# Minibinder design against a bacterial DUF4303 domain-containing protein

Target sequence: MLENIDLVKLIRDSAQNSFSELRKSNPTDEFCAFGLYSDEGAMTVCPSANTKEYLKEKCEKDPDDPLYYKWSPAEWKYEFSGHEWFNDVQQVIEQFHKSPHTDEQFTHFQGYLYDSCILALEQLRSDGFFQKCIVVFSVTDYLDDEKEISWIYRLNDPKEASEFENWVKDQED

Starting binder sequence: MKLEELAEILLNDWPNLSRDELYDLFAEYLEDDGSYRDFYYVFRELIKKGDITHEDSMRMFAIFFKAKNRLKRR

Here is the predicted structure of the unmutated complex.
Amino acid sequence: MLENIDLVKLIRDSAQNSFSELRKSNPTDEFCAFGLYSDEGAMTVCPSANTKEYLKEKCEKDPDDPLYYKWSPAEWKYEFSGHEWFNDVQQVIEQFHKSPHTDEQFTHFQGYLYDSCILALEQLRSDGFFQKCIVVFSVTDYLDDEKEISWIYRLNDPKEASEFENWVKDQED
Amino acid sequence: MKLEELAEILLNDWPNLSRDELYDLFAEYLEDDGSYRDFYYVFRELIKKGDITHEDSMRMFAIFFKAKNRLKRR
């Protein structure tokens, strides 16, 4: 772990700047979602955002799984938009991976990164920053569905979060 | 496409690949039972060489993530 770095603050500032700039640059869009996505290798943290109109278009064009489009940041209109604000976060991530580390140290860093993303998003949510948007943190191939569900409950009203939970559980047999 | 072929293309040629070309490469790799774990180790070699910027790192993973999510639905 890198000494003297407040990763929660870095992620929070990055997310705040990216979404603020995006909303200012696109004032006619009706934003409905913001999110961060990472991966099970903990190699990046990337921003994404969606609009009501884009979500509607995607669901109409491919109506078989509308919750996929609602809850998958990589499919959103502004996936990867504002990523430049995350360069400082990326530097922290890459410094960890460049350094020698054990599997236990990797698992600890992975948890630290994901928890920092959630804490940053919670802080922005409590400030009213996201307004009525859903907020998503997603990890590619994360095999702990209960942890992902718990993240969504921390970031969203129970009504929205239960939709995600039911969707995830319906994909399990 | 197998990991060895993907690794050779990325390590030698990645700066010349467009977003769409990277997507197609990653999709082809993933469709041939390629794993994210093996891709991760190839990507670490790119980082160690110091030839890739933070922005390019994020972009490459964002494209890989997108391809993986789409194939997961099939």

All structures were computer models, and the effects on binding were predicted from them rather than measured.

## Helices 3 and 4 and the target surface beneath them

Trial 1 made the swaps I47F and R70A in the starting binder, and predicted binding was weaker. I47, on helix 3, had rested against the target's E94 and K98. R70, on helix 4, had formed a salt bridge with target E75, although it also lay near the like charge of target K58. The variant could not be placed reliably on the target, so its contacts offered no explanation, and both swaps were dropped.

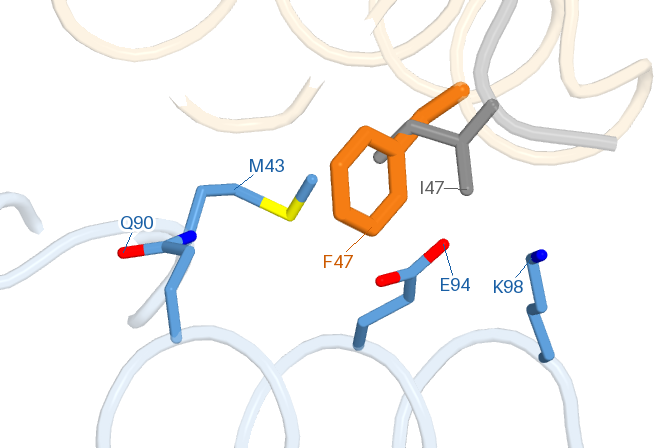
I47F is shown with the old side chain in gray, the new one in orange, and target M43, Q90, E94 and K98 in blue. Throughout, dashed lines are the polar contacts of just the one model drawn; a bond that most other predictions lack is treated as absent in the text.

In trial 2, Y36H on helix 3 left predicted binding about the same. The tyrosine had lain along target D39, E40 and G41, with a hydrogen bond to D39. Histidine instead hydrogen-bonded to target E40 and touched D141, while binder R44 gained contacts with target M43 and H97. One set of interactions apparently made up for the other, and the starting design was retained.

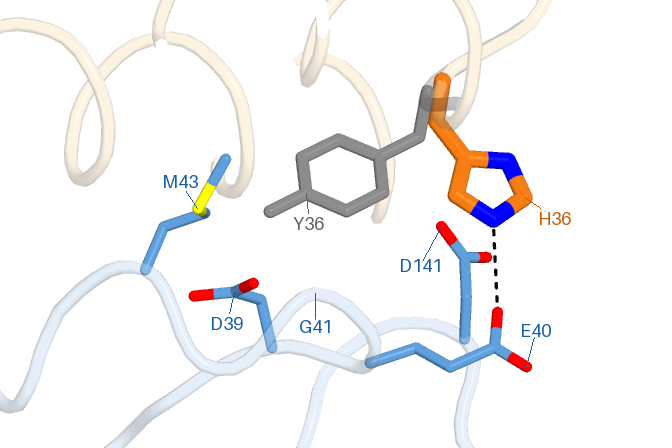
Y36H is shown beside target D39, E40, G41 and D141.

Trial 3 introduced N69L on helix 4, which made predicted binding much stronger. The asparagine had only grazed target Y68 and A74, whereas leucine settled against Y68. A nonpolar side chain probably suited that aromatic ring better than an amide, which is costly to remove from water. Binder K66 also gained a hydrogen bond to the backbone of target A74, though binder Y36 lost its bond to target D39. This became the best design so far.

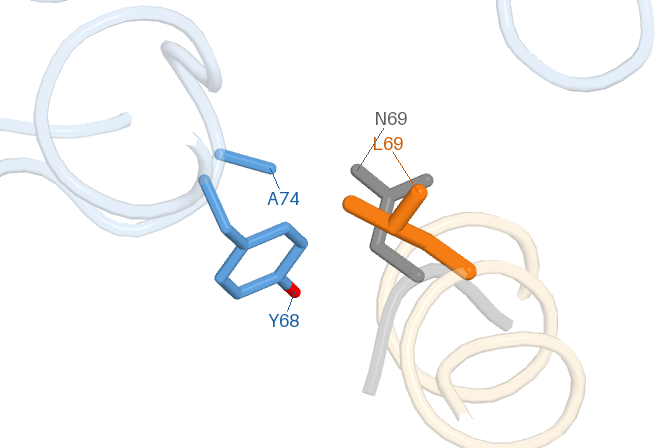
N69L is shown with target Y68 and A74.

Predicted binding weakened in trial 4, which combined Y40W on helix 3 with K68R on helix 4. Tryptophan kept the contact with target M43 and reached G41 and F106, but gave up the tyrosine's hydrogen bond to target H97. Arginine preserved the lysine's salt bridge with target D141. The larger ring or missing hydroxyl at position 40 may have been the cost, but neither swap was tested alone, and neither was kept.

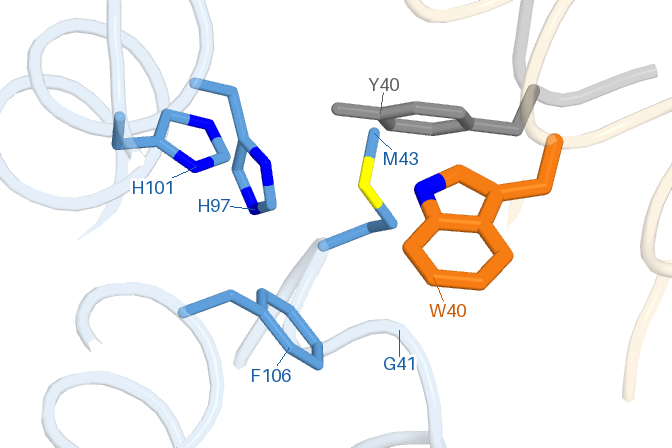
Y40W is shown among target G41, M43, H97 and F106.

## The target's E79–F80 region

Trial 5 paired I47M with M58G, and predicted binding was much weaker. M58, on helix 4, had nestled among target T44, F80, H83, F86 and Q90, a surface that glycine hardly reached. Methionine at 47 met target E94 and K98, where I47 had no stable contact in the best design so far. The likeliest cause was the space left empty at 58, perhaps compounded by glycine's tendency to loosen a helix. The pair was discarded.

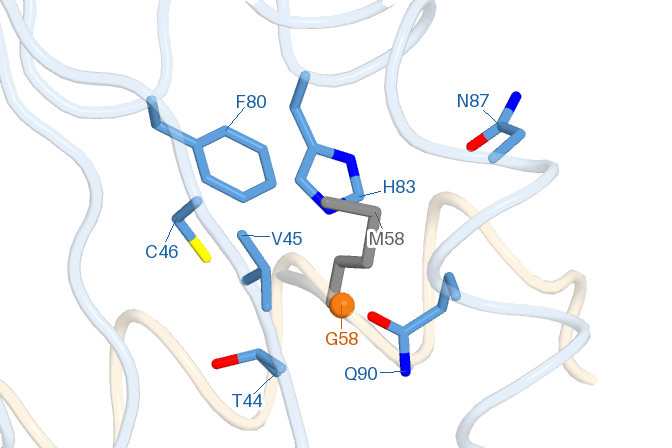
M58G is shown with target T44, C46, F80, H83 and Q90.

R19Y on helix 2, the only swap in trial 6, gave weaker predicted binding. Arginine had formed a salt bridge with target E79, which the tyrosine merely brushed. A neutral ring presumably could not replace the attraction of a long, positive side chain to that carboxylate, and R19 stayed.

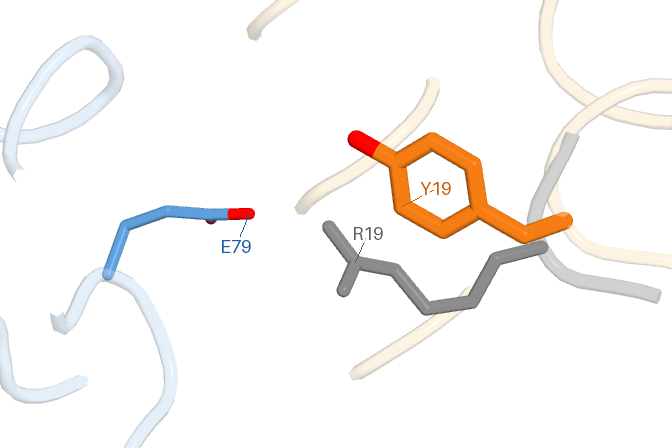
R19Y is shown next to target E79.

## The target's D39–T44 stretch and the acidic patches

Trial 7 tested H54T and F65I, both on helix 4, with essentially no change in predicted binding. H54 had touched target Q90, Q91 and E94 and hydrogen-bonded to E94, while the shorter threonine touched N87 and Q90 without that bond. At 65, contacts moved from target D39, E40 and T140 to Y37, S38 and D39. Both swaps could have been neutral, or a loss could have cancelled a gain. The best design so far was unchanged.

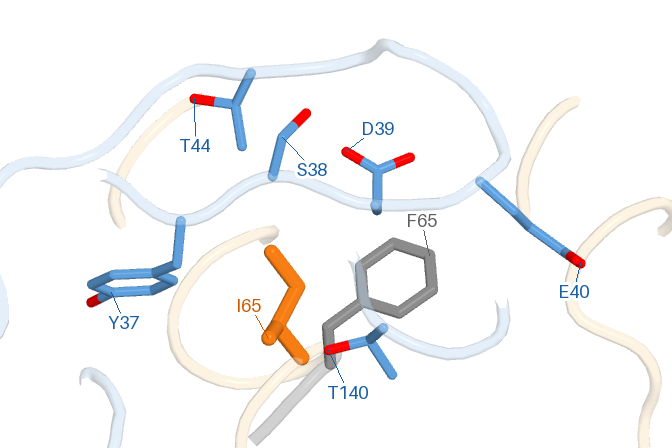
F65I is shown against target Y37, S38, D39, E40 and T140.

With Y36K and R74Q in trial 8, predicted binding was weaker. Lysine formed salt bridges with target E40 and D141 but gave up the tyrosine's contacts with G41 and M43. Binder Y40 shifted its hydrogen bonding from target H97 to D39 and the G41 backbone. Position 74, at the binder's tail, had no lasting contact before or after. These contacts did not clearly explain the decline, and the variant was set aside.

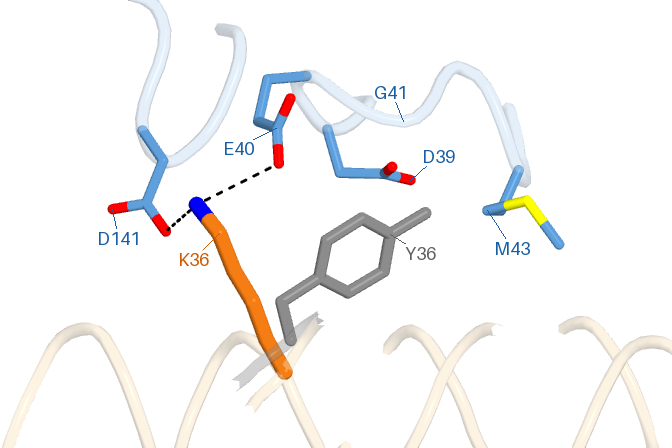
Y36K is shown near target E40, G41, M43 and D141.

Trial 9 brought together I47L and R73Q, and predicted binding became much weaker. R73, at the end of helix 4, had formed salt bridges with target D62 and D65, hydrogen-bonded to Y69 and leaned on Y68. Glutamine retained only the Y68 contact, while leucine at 47 touched target E94 and K98. Losing the charged network was the more plausible cause, though a share from I47L could not be excluded. Neither swap was carried forward.

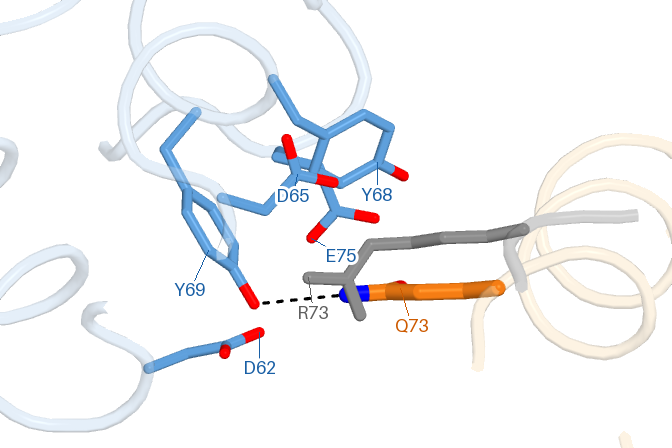
R73Q is shown with target D62, D65, Y68 and Y69.

In trial 10, F61Y on helix 4 weakened predicted binding. Either ring lay against target M43 and T44, but with tyrosine, binder M58 lost touch with target T44 and binder F65 with target E40. The added hydroxyl gained no hydrogen bond to the target, so it may have been an unsatisfied polar group in a snug site. Phenylalanine was retained.

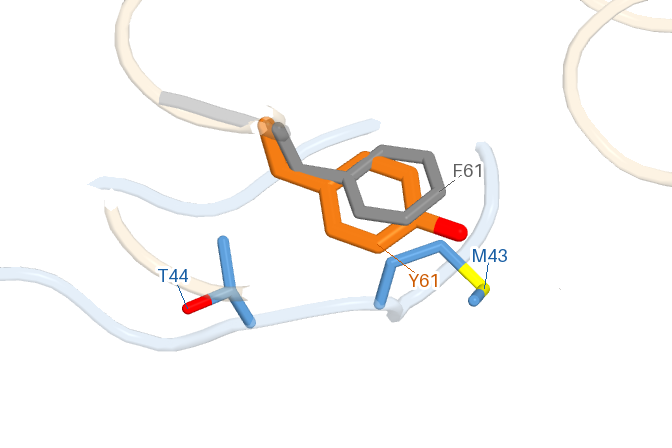
F61Y is shown against target M43 and T44.

Trial 11 changed neighbors on helix 4 with K72E and R73I, giving much weaker predicted binding. K72 had formed a salt bridge with target D141, and glutamate put a negative charge beside that aspartate. Isoleucine at 73 still touched target Y68 but lost the links to D62, D65 and Y69, as glutamine had. Together with trial 9, this suggested that the end of helix 4 needed positive charge to match the acidic surface opposite. Both swaps were dropped.

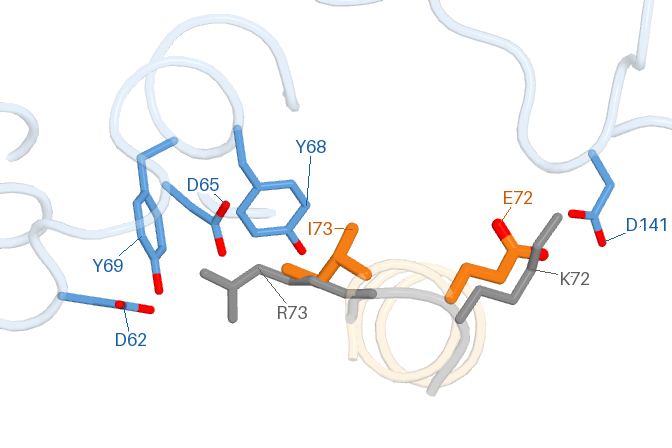
R73I and K72E are shown with target D62, D65, Y68, Y69 and D141.

Trial 12 combined Y36K with F65I, and predicted binding was stronger. Position 36 traded its contacts with target E40, G41 and M43 for a salt bridge with D141. Isoleucine at 65 kept target D39 and T140, let go of E40 and reached the strand residues Y37 and S38. Binder Y40 now hydrogen-bonded to target E40 instead of H97.

Each swap had appeared before without a gain, so they may have worked together, with the removal of both rings allowing a better fit around target E40. Alternatively, their earlier partners, H54T and R74Q, may have masked a benefit. Both joined N69L in the best design so far.

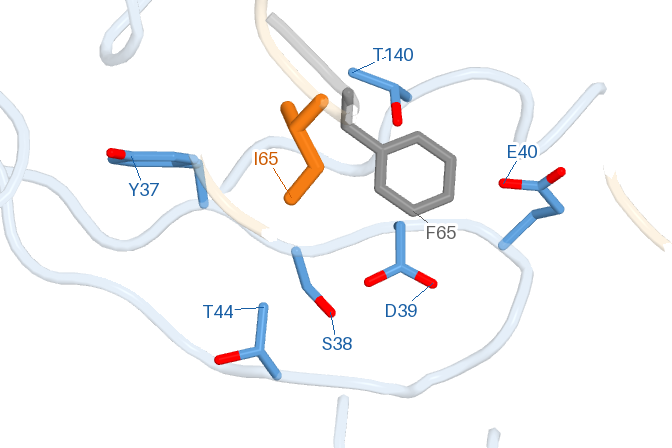
F65I is shown beside target Y37, S38, D39, E40 and T140.

## The target's F80 and K98 surfaces

Predicted binding was much weaker after K36Q and A62V in trial 13. Glutamine lost the salt bridge with target D141 and only skimmed the nearby surface. A62, on helix 4, had fitted against target Y37 and F80, whereas valine touched C46 and F80. Along the same helix, I65, K66 and K68 lost interactions with target S38, A74 and T140, respectively. The branched side chain may have nudged the helix out of place, but this could not be separated from the loss of charge at 36. Neither swap was kept.

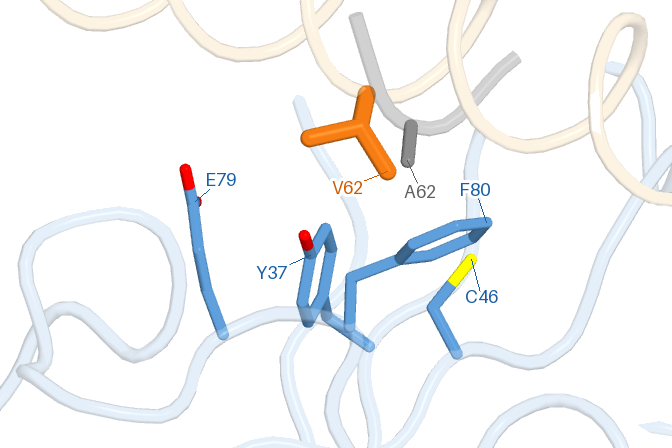
A62V is shown among target Y37, C46, E79 and F80.

Trial 14 made R59I and R70E on helix 4, which led to weaker predicted binding. Isoleucine touched target F80, as arginine had. Glutamate at 70 lost the salt bridge with target E75, although binder R73 picked one up there. Binder A62 and I65 both came away from target Y37, and binder R19 lost its pairing with target E79. Reversing a charge near an acidic residue probably hurt, and a beta-branched residue in the helix may have contributed. The pair was discarded.

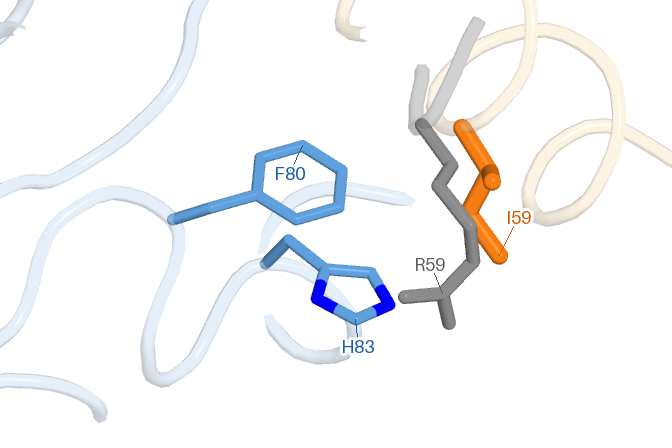
R59I is shown with target F80 and H83.

In trial 15, F43M on helix 3 and R59M on helix 4 strengthened predicted binding. Binder F43 had touched the target's M43, and its replacement made no consistent contact. Methionine at 59 stayed against target F80, while binder R19 lost its salt bridge with target E79 and binder K66 its hydrogen bond to target A74. The contacts alone did not explain the gain. A flexible, uncharged side chain may have suited the F80 ring, but neither swap was isolated. Both entered the best design so far.

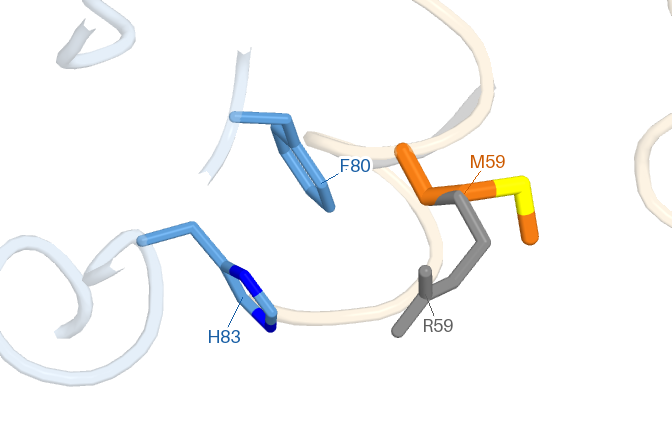
R59M is shown with target F80 and H83.

Trial 16 tried V42I on helix 3 and G50D in the following loop, and predicted binding held about level. Neither side chain at 42 engaged the target steadily. Aspartate at 50 added a salt bridge with target K98, while binder K68 lost its hydrogen bond to target T140 and binder I65 its contact there. Those losses, or the loss of glycine's flexibility, may have offset the new bridge. The swaps were not adopted.

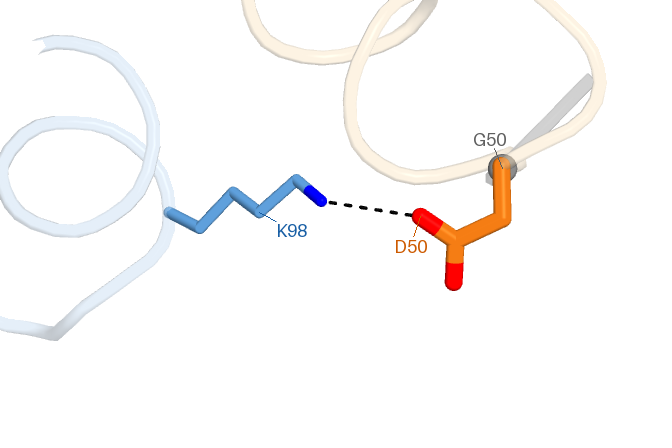
G50D is shown next to target K98.

## The interface as a whole

The best design overall came from trial 15 and carried Y36K, F43M, R59M, F65I and N69L. Its predicted binding was much stronger than that of the starting binder, and its interface was modelled with confidence.

Final binder sequence: MKLEELAEILLNDWPNLSRDELYDLFAEYLEDDGSKRDFYYVMRELIKKGDITHEDSMMMFAIFIKAKLRLKRR

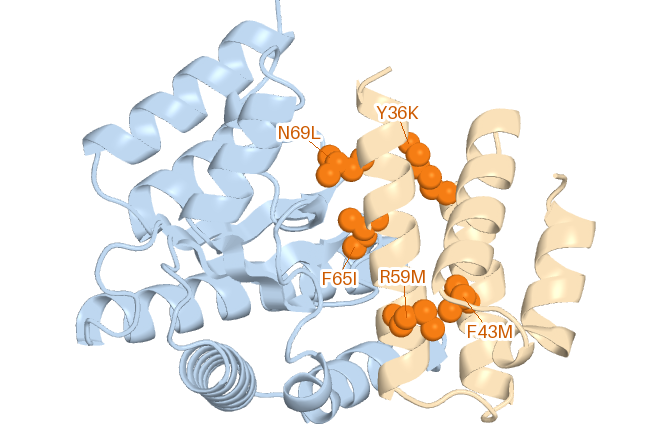
The final complex is shown with the target in pale blue, the binder in pale orange and the side chains that differ from the start as orange spheres.

The predictions favored a nonpolar face on binder helix 4. The clearest evidence was for leucine at 69 against target Y68, and for phenylalanine over tyrosine at 61 against target M43 and T44. Paired swaps suggested a long hydrophobic side chain at 58 and a small one at 62, both beside target F80. Isoleucine at 65 was favored together with lysine at 36, and methionine at 59 together with methionine at binder position 43.

Around that face, the predictions favored positive side chains opposite the target's acids: binder R73 at target D62 and D65, binder R70 at target E75, and binder lysines near target D141. The changes to avoid, mostly inferred from pairs, were removing or reversing those charges, emptying position 58, enlarging positions 40 or 62, and putting tyrosine at 19 or 61. Every replacement of binder I47 also came in a design with weaker predicted binding, so isoleucine remained the safer choice there.